# Designing a minibinder for a YoeB-family toxin

## The target and its site

What is the target? It is a putative mRNA interferase YoeB from Bacteroidota, possibly one domain of a longer protein. YoeB proteins are known as the toxin half of bacterial toxin-antitoxin pairs, and they cut messenger RNA.

Target sequence: MGYGKFQITFTEKAITHLSFWQKSGNKVIIKKIEQLPESISNTPAEGIGKPELLKHELAGRYSRRISHEHRIVYRVDGDTVYILSLKGNY

Where does the binder sit? It covers two target helices and the strand beside them. One helix offers Glu12, Ile15, Leu18, Ser19 and Gln22; the other offers Ile30, Ile33, Glu34, Pro37 and Glu38. The strand and its approach add Lys5, Phe6, Gln7, Ile8 and Phe10. The surface is therefore a greasy groove with acidic residues along its rim.

What is the first running best? It is an 81-residue helical minibinder.

Starting design: KEKKKFAKKLAKPFSFTSFINEFLDFVQKFKKSGGPPEDLFYYLFYFKEEFKKYPDDDDDDLADFLFRIFRRIYRYFLRRL

Its helix 2 lies along the target's strand and first helix, with Ile20 on Ile15 and Leu24 on Ile8 and Phe10. Its helix 4 puts Leu62, Phe65 and Ile69 into the groove, while Arg68, Arg72 and Arg75 face target Glu34 and Glu38.

All of this, shapes and rankings alike, is computed from predicted structures judged where the two proteins meet; nothing is measured. A variant replaces the running best only if it ranks better.

## The strand edge and the two binding helices

What happens with Lys31→Tyr in helix 2, Pro37→Lys in helix 3 and Tyr76→Gln in helix 4?

Prediction: This variant ranks worse, so the running best stays. The binder's Lys31 hydrogen-bonds to the backbone of target Tyr3 and Gly4; Tyr31 packs against target Lys5 instead. Tyr76 rests on target Tyr3, and Gln76 loses that contact. Residue 37 touches nothing on the target in either form. The smaller, more polar Gln76 probably gives up some packing, but the three mutations cannot be separated here.

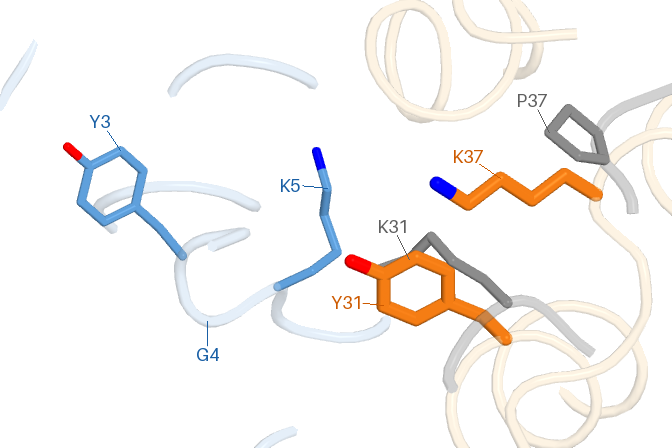
Lys31→Tyr and Pro37→Lys, with the old side chains gray, the new ones orange and target Tyr3, Gly4 and Lys5 blue. Throughout, dashed lines are the polar contacts of just the one model drawn; a bond that most other predictions lack is treated as absent in the text.

What if Leu24→Val in helix 2 joins Arg68→His and Ile73→His in helix 4?

Prediction: Affinity is expected to fall sharply, and the variant is not kept. In the running best, Leu24 fills space against target Ile8 and Phe10, Arg68 pairs with the charge of Glu34, and Ile73 lies on Pro37. No trustworthy placement emerges for the variant, so its new contacts cannot be read. A likely factor is the loss of greasy surface at two positions, though the blame cannot be divided.

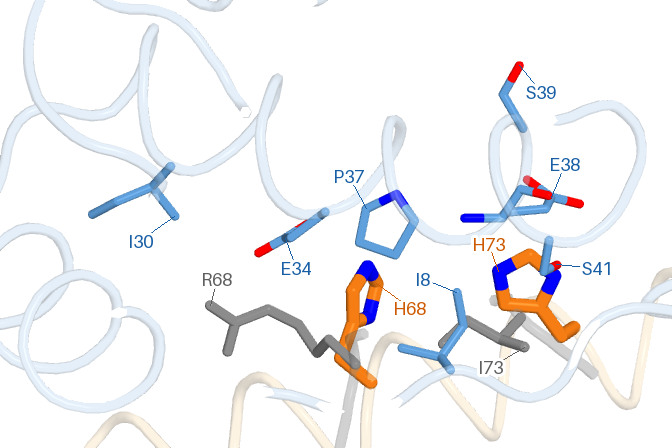
Arg68→His and Ile73→His laid onto the earlier design's pose, near target Ile30, Glu34, Pro37 and Glu38.

And Leu24→Asp with Lys31→Glu, both in helix 2, plus Arg68→Tyr in helix 4?

Prediction: This one ranks far worse, and the running best is unchanged. Leu24 sits on target Ile8 and Phe10, a greasy spot where a charged aspartate is probably unwelcome. Lys31 reaches the target's backbone at Tyr3 and Gly4, and Arg68 forms a salt bridge with Glu34. The modelled complex is too uncertain to show what replaces these contacts, or which mutation costs most.

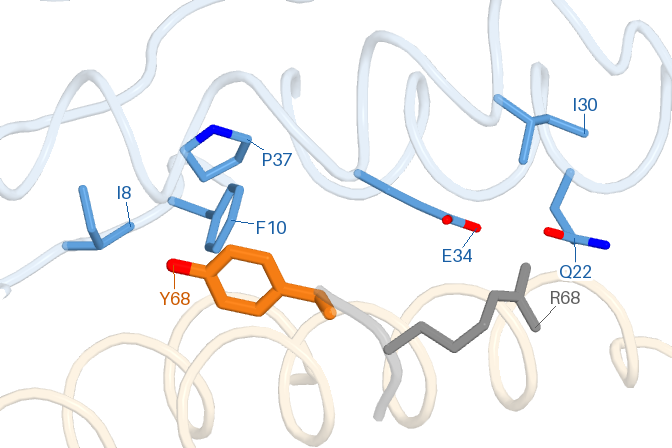
Arg68→Tyr laid onto the earlier design's pose, with target Phe10, Gln22, Ile30, Glu34 and Pro37.

How do Lys32→Arg in helix 2 and Leu66→Met with Phe70→Arg in helix 4 fare together?

Prediction: Much worse than the running best, which carries on. Lys32 forms a salt bridge with target Asp79, and arginine keeps the positive charge. Leu66 and Phe70 only graze target Leu18 and Phe10. Such light contacts do not account for so large a drop. Placing a charge where the greasy Phe70 was may disturb the binder itself, but with no reliable pose that remains a guess.

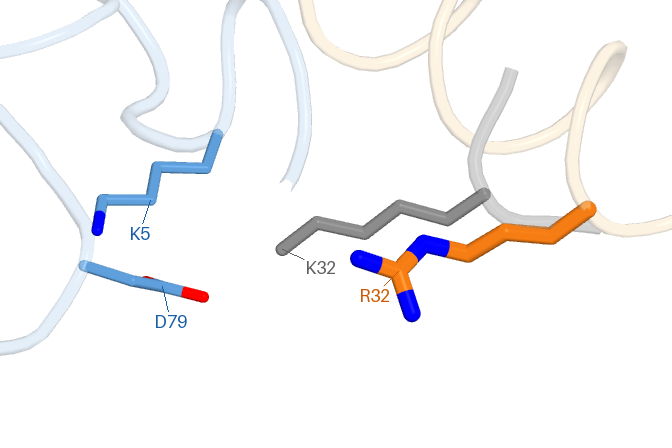
Lys32→Arg laid onto the earlier design's pose, with target Lys5 and Asp79.

## The end of helix 4 and the loop before it

Does Ile73→Leu, a single mutation near the end of helix 4, matter?

Prediction: Hardly; it ranks level with the running best and is not adopted. Ile73 packs against target Pro37, and Leu73 covers both Pro37 and Ile8. The two side chains are alike in size and greasiness, which probably explains the tie.

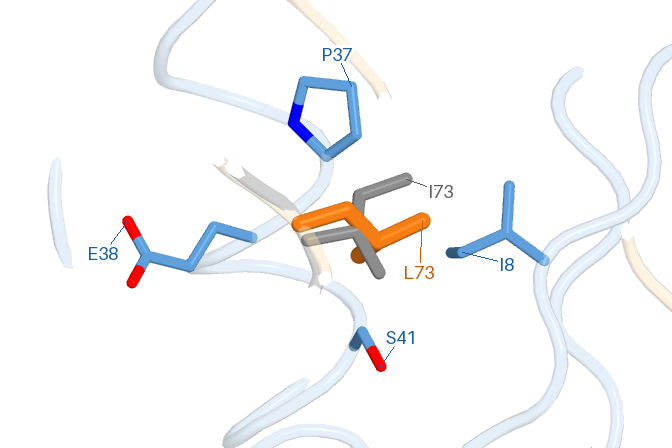
Ile73→Leu beside target Ile8, Pro37, Glu38 and Ser41.

What about Asp58→His, in the loop leading into helix 4?

Prediction: Affinity is expected to stay about the same, and the running best stands. Neither side chain touches the target. Elsewhere, the binder's Ile73 gains a contact with target Ile8 while Leu24 loses its own with that residue. With position 58 clear of the target, little change is unsurprising.

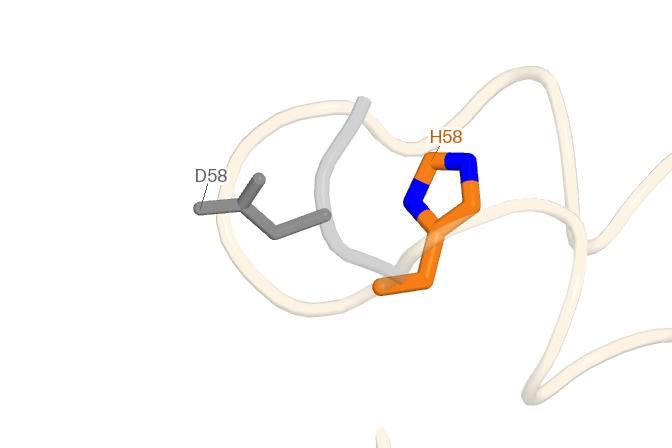
Asp58→His, with the old binder laid onto the new pose and no target residue close enough to draw.

## The Gly4 backbone and the Glu34 patch

Can Lys31→Arg stand alone in helix 2?

Prediction: It makes no real difference, so the running best is kept. Lys31 hydrogen-bonds to the backbone of target Tyr3 and Gly4; Arg31 keeps only the Gly4 bond. Both side chains are long and positively charged, which may be why one can stand in for the other.

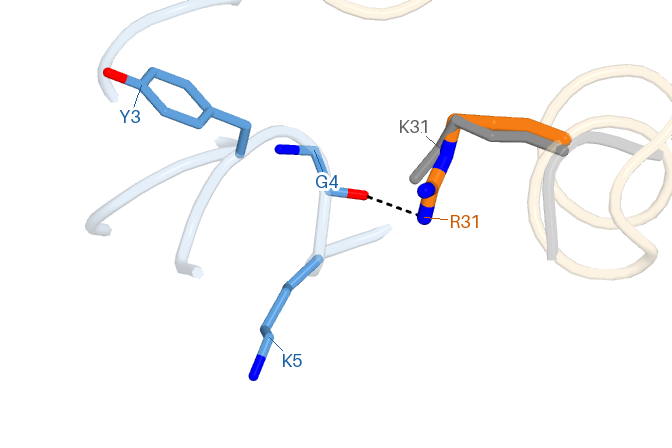
Lys31→Arg with target Tyr3, Gly4 and Lys5.

What does Arg68→His do by itself in helix 4?

Prediction: It ranks worse and is dropped. Arg68 both packs against target Glu34 and forms a salt bridge with it, whereas His68 only grazes that residue. The binder's Arg72 moves onto Glu34 without making up the loss. Histidine is shorter and usually carries little charge, so it likely answers the acidic Glu34 poorly. Being a lone mutation, this result belongs to position 68.

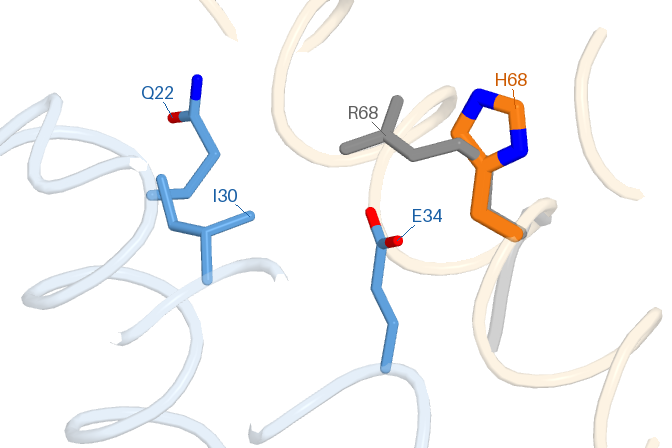
Arg68→His with target Gln22, Ile30 and Glu34.

## The greasy groove and its rim

How about Ile20→Arg in helix 2 with Asp61→Gln and Ile69→Met in helix 4?

Prediction: The variant ranks far worse and is discarded. Ile20 packs on target Ile15, Asp61 on Gln22, and Ile69 on Glu34 and Pro37. Methionine is still greasy, and glutamine is still polar. Arginine is the starker switch, putting a charge against Ile15, and may well weigh most. The model gives no dependable pose with which to check that.

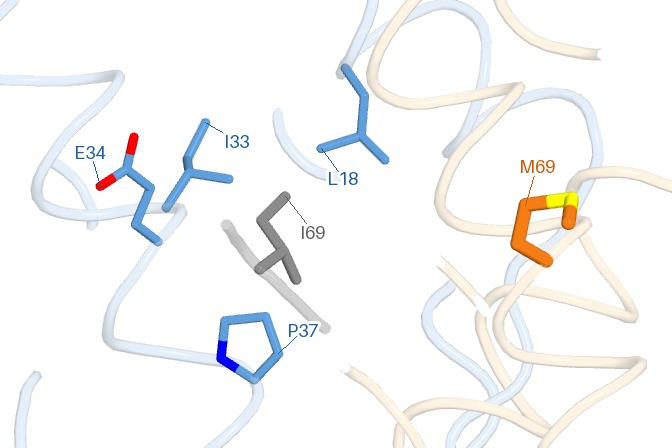
Ile69→Met laid onto the earlier design's pose, with target Leu18, Ile33, Glu34 and Pro37.

What follows from Gln28→His and Lys32→Gly in helix 2 with Leu62→Phe in helix 4?

Prediction: Affinity is expected to drop, and the running best holds. Gln28 hydrogen-bonds to the backbone of target Gly4 and Lys5; His28 packs on Phe6 and Gln7 without those bonds. Gly32 has no side chain with which to keep the salt bridge to Asp79. Phe62 holds Leu18 and Ser19 and adds Gln22, but the binder's Phe65 loses Ile33. The lost polar contacts probably outweigh the added packing, with no single mutation to blame.

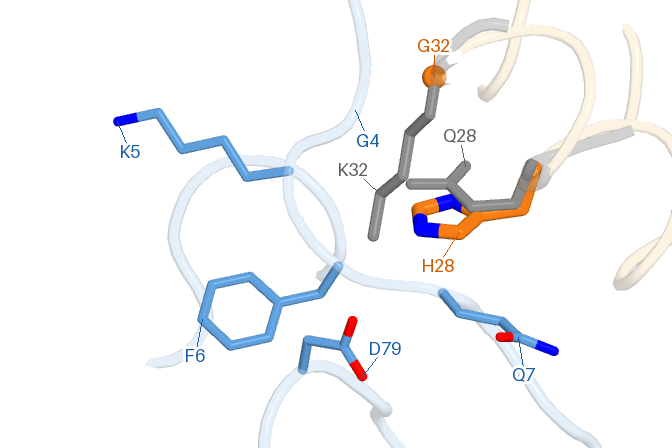
Gln28→His and Lys32→Gly with target Gly4, Lys5, Phe6, Gln7 and Asp79.

Does a larger ring help, as in Leu66→Trp in helix 4, made along with Gln28→His and Lys31→Asn in helix 2?

Prediction: Taken together, these mutations rank worse and go no further. Trp66 does pack on target Phe10, Ile15 and Leu18, where Leu66 only brushed Leu18. Yet His28 and Asn31 lose the hydrogen bonds to the target's backbone around Gly4, and the binder's Ile69 comes away from Pro37. One reading is that the bulky tryptophan gains its contacts at its neighbors' expense.

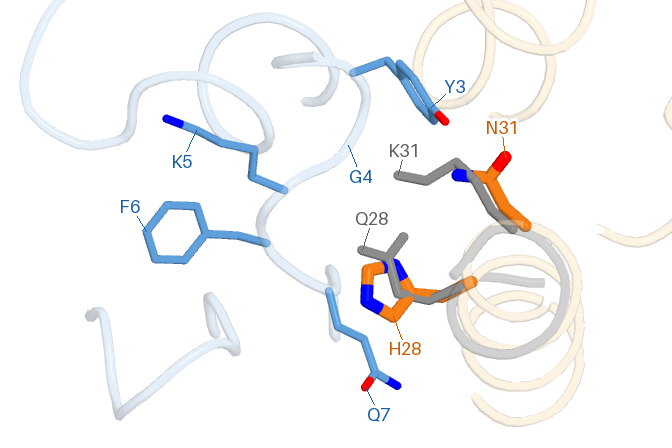
Gln28→His and Lys31→Asn with target Tyr3, Gly4, Lys5, Phe6 and Gln7.

What becomes of helix 4 with Leu62→Arg, Arg72→Met and Arg75→Phe?

Prediction: It fares far worse than the running best, which remains in place. Leu62 packs on target Leu18 and Ser19, while Arg72 and Arg75 both form salt bridges with Glu38. The variant removes both positive charges facing that acidic residue, a probable part of the loss. The new pose is too unsure to show more, and the three effects stay tangled.

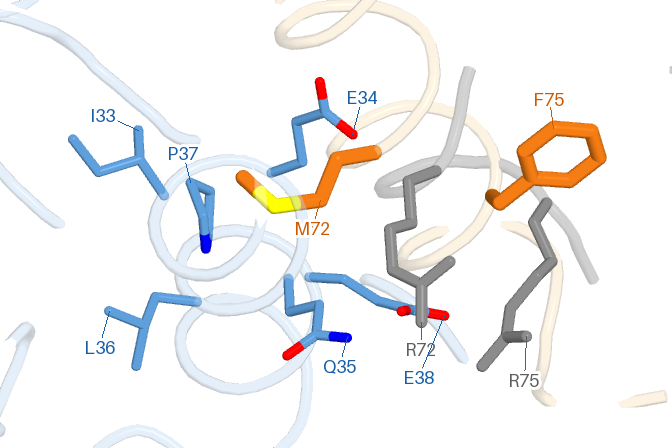
Arg72→Met and Arg75→Phe laid onto the earlier design's pose, with target Glu34, Gln35, Pro37 and Glu38.

Are Asp61→Tyr and Ile73→Tyr in helix 4 tolerated with Lys32→Arg in helix 2?

Prediction: Affinity is expected to be much reduced, and the variant is set aside. Asp61 touches target Gln22, Ile73 lies on Pro37, and Lys32 pairs with Asp79. Two large aromatic rings now replace smaller side chains, and crowding is a plausible cause. No clear pose supports or refutes it.

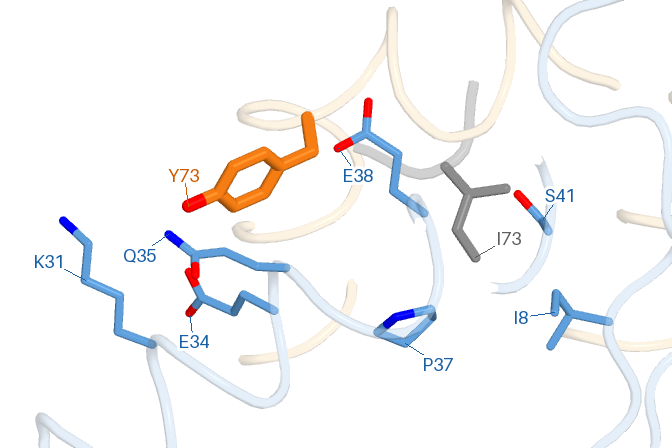
Ile73→Tyr laid onto the earlier design's pose, with target Ile8, Glu34, Pro37 and Glu38.

## Helix 2 from Glu12 to Lys5

What do Thr17→Ala and Lys31→Tyr in helix 2 do alongside Tyr76→Gln in helix 4?

Prediction: The variant ranks better and becomes the running best, so Ala17, Tyr31 and Gln76 are carried forward. Thr17 packs on target Glu12 and Ile15; Ala17 keeps only Glu12, while the binder's Ser15 now hydrogen-bonds to Glu12. Tyr31 trades its backbone bonds for packing on Lys5, where Tyr74 joins it, and the backbone of Ile73 hydrogen-bonds to Lys5. The same changes at 31 and 76 rank worse alongside Pro37→Lys, so the company matters. The small alanine may let the helix end settle, but its effect is not isolated.

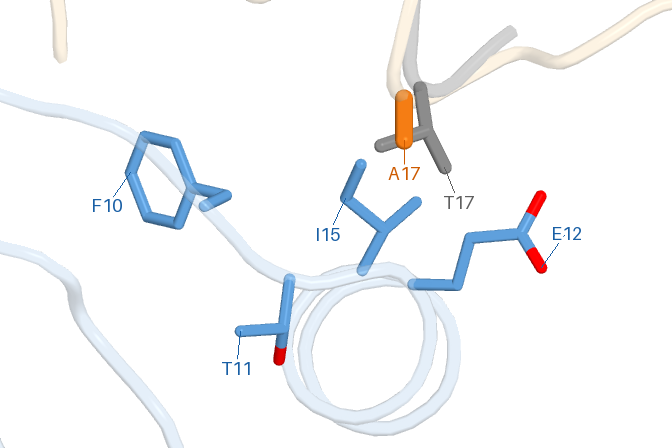
Thr17→Ala with target Phe10, Thr11, Glu12 and Ile15.

Starting from that design, what do Ala7→Leu in helix 1 and Gln28→Met with Tyr31→His in helix 2 bring?

Prediction: A worse rank, leaving the running best as it is. Residue 7 does not touch the target before or after. Met28 packs on target Lys5 and Gln7, giving up Gln28's hydrogen bond to the Lys5 backbone. His31 loses Tyr31's packing on Lys5, perhaps because its ring is smaller. That loss may contribute, but three mutations share the result.

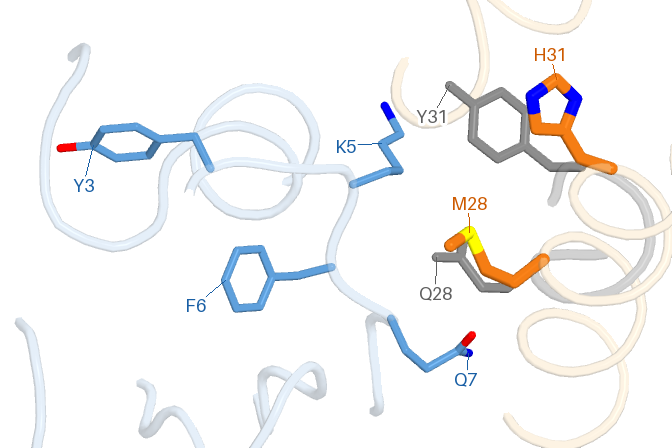
Gln28→Met and Tyr31→His with target Tyr3, Lys5, Phe6 and Gln7.

## The binder's loops and the Gln7 contact

Can Gly35→Met be accommodated in the loop after helix 2?

Prediction: It ranks far worse, and Gly35 stays. Neither residue touches the target, but the binder's Asn21 no longer packs on target Thr9, and Gln28 loses its bond to the Lys5 backbone. These shifts look too small to explain the size of the drop. Glycine is uniquely flexible, so the loop may depend on it.

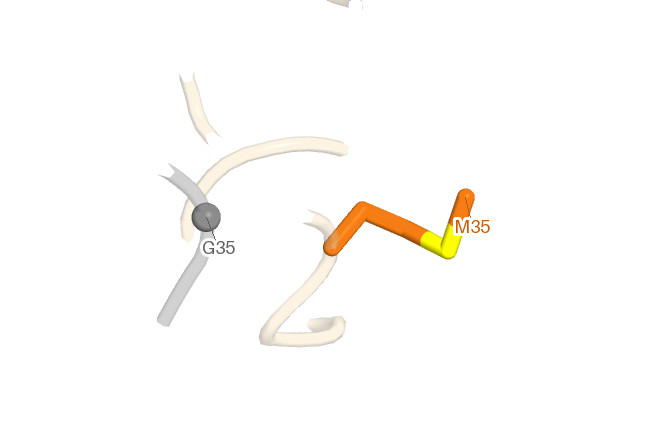
Gly35→Met, with no target residue close enough to draw.

And Gln28→Met, now on its own?

Prediction: It ranks about even with the running best, and glutamine is retained. Gln28 packs on target Gln7 and bonds to the backbone of Lys5; Met28 packs on both residues without the bond. Added greasy contact probably offsets the lost polar one. The earlier drop with Met28 therefore seems to come from Ala7→Leu, Tyr31→His or the combination.

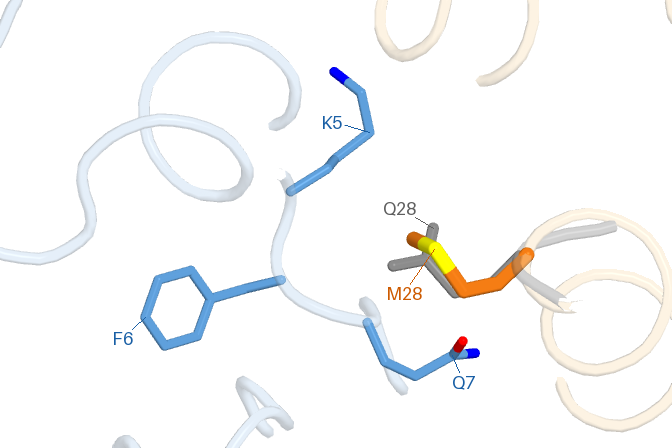
Gln28→Met with target Lys5, Phe6 and Gln7.

What does Pro55→Leu do in the loop before helix 4?

Prediction: This mutation is expected to enhance affinity, and Leu55 joins the running best. Neither proline nor leucine reaches the target. The one contact gained is the binder's Phe16 on target Ile15, which hardly explains the result. Leucine is less rigid than proline, so a better-settled loop is possible but unproven.

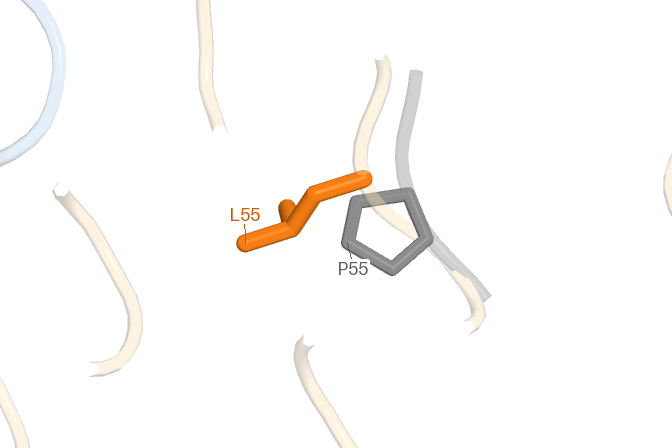
Pro55→Leu, with no target residue close enough to draw.

## What this target wants from a binder

Which design ranks best overall? It is the one carrying Thr17→Ala, Lys31→Tyr, Pro55→Leu and Tyr76→Gln, and it ranks far better than the starting design.

Final design: KEKKKFAKKLAKPFSFASFINEFLDFVQKFYKSGGPPEDLFYYLFYFKEEFKKYLDDDDDDLADFLFRIFRRIYRQFLRRL

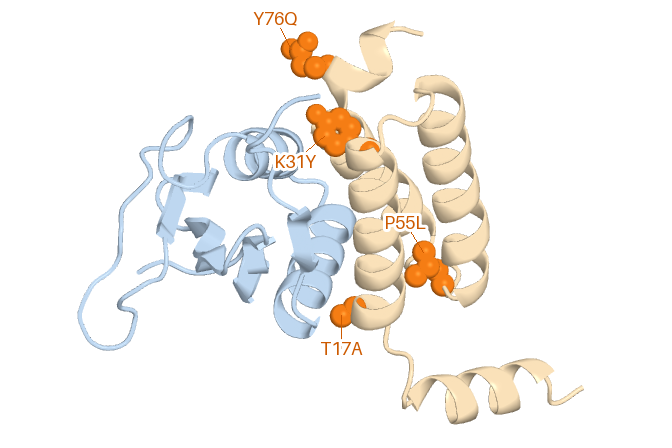
The whole final complex, with the target pale blue, the binder pale orange and the side chains that differ from the start shown as orange spheres.

Which positions carry the interface? On helix 4, the predictions favor greasy side chains at Leu62, Phe65 and Ile69, over target Leu18, Ile30, Ile33 and Pro37. Phe65 is never varied, so its importance is inferred from its contacts alone. Position 73 accepts isoleucine or leucine equally; histidine and tyrosine appear there only in groups that rank far worse. On helix 2, Ile20 and Leu24 meet target Ile15 and Phe10, and the variants that change them also rank far worse, always with other mutations present.

Where does charge belong? Positive side chains suit the acidic rim: Arg68 at target Glu34, and Arg72 and Arg75 at Glu38. Only Arg68 is tested alone, and histidine there ranks worse.

What suits the strand edge? At position 31, lysine and arginine rank alike, while tyrosine does well only in some company. Glutamate, asparagine and histidine appear only in groups that rank worse. At position 28, glutamine and methionine are equivalent.

What should be avoided? The predictions speak against methionine at Gly35, and they give reason for caution about charges facing the greasy groove. They also warn against judging by contact alone: the variant with Trp66 touches more of the groove and still ranks worse, while Pro55→Leu helps without touching the target at all.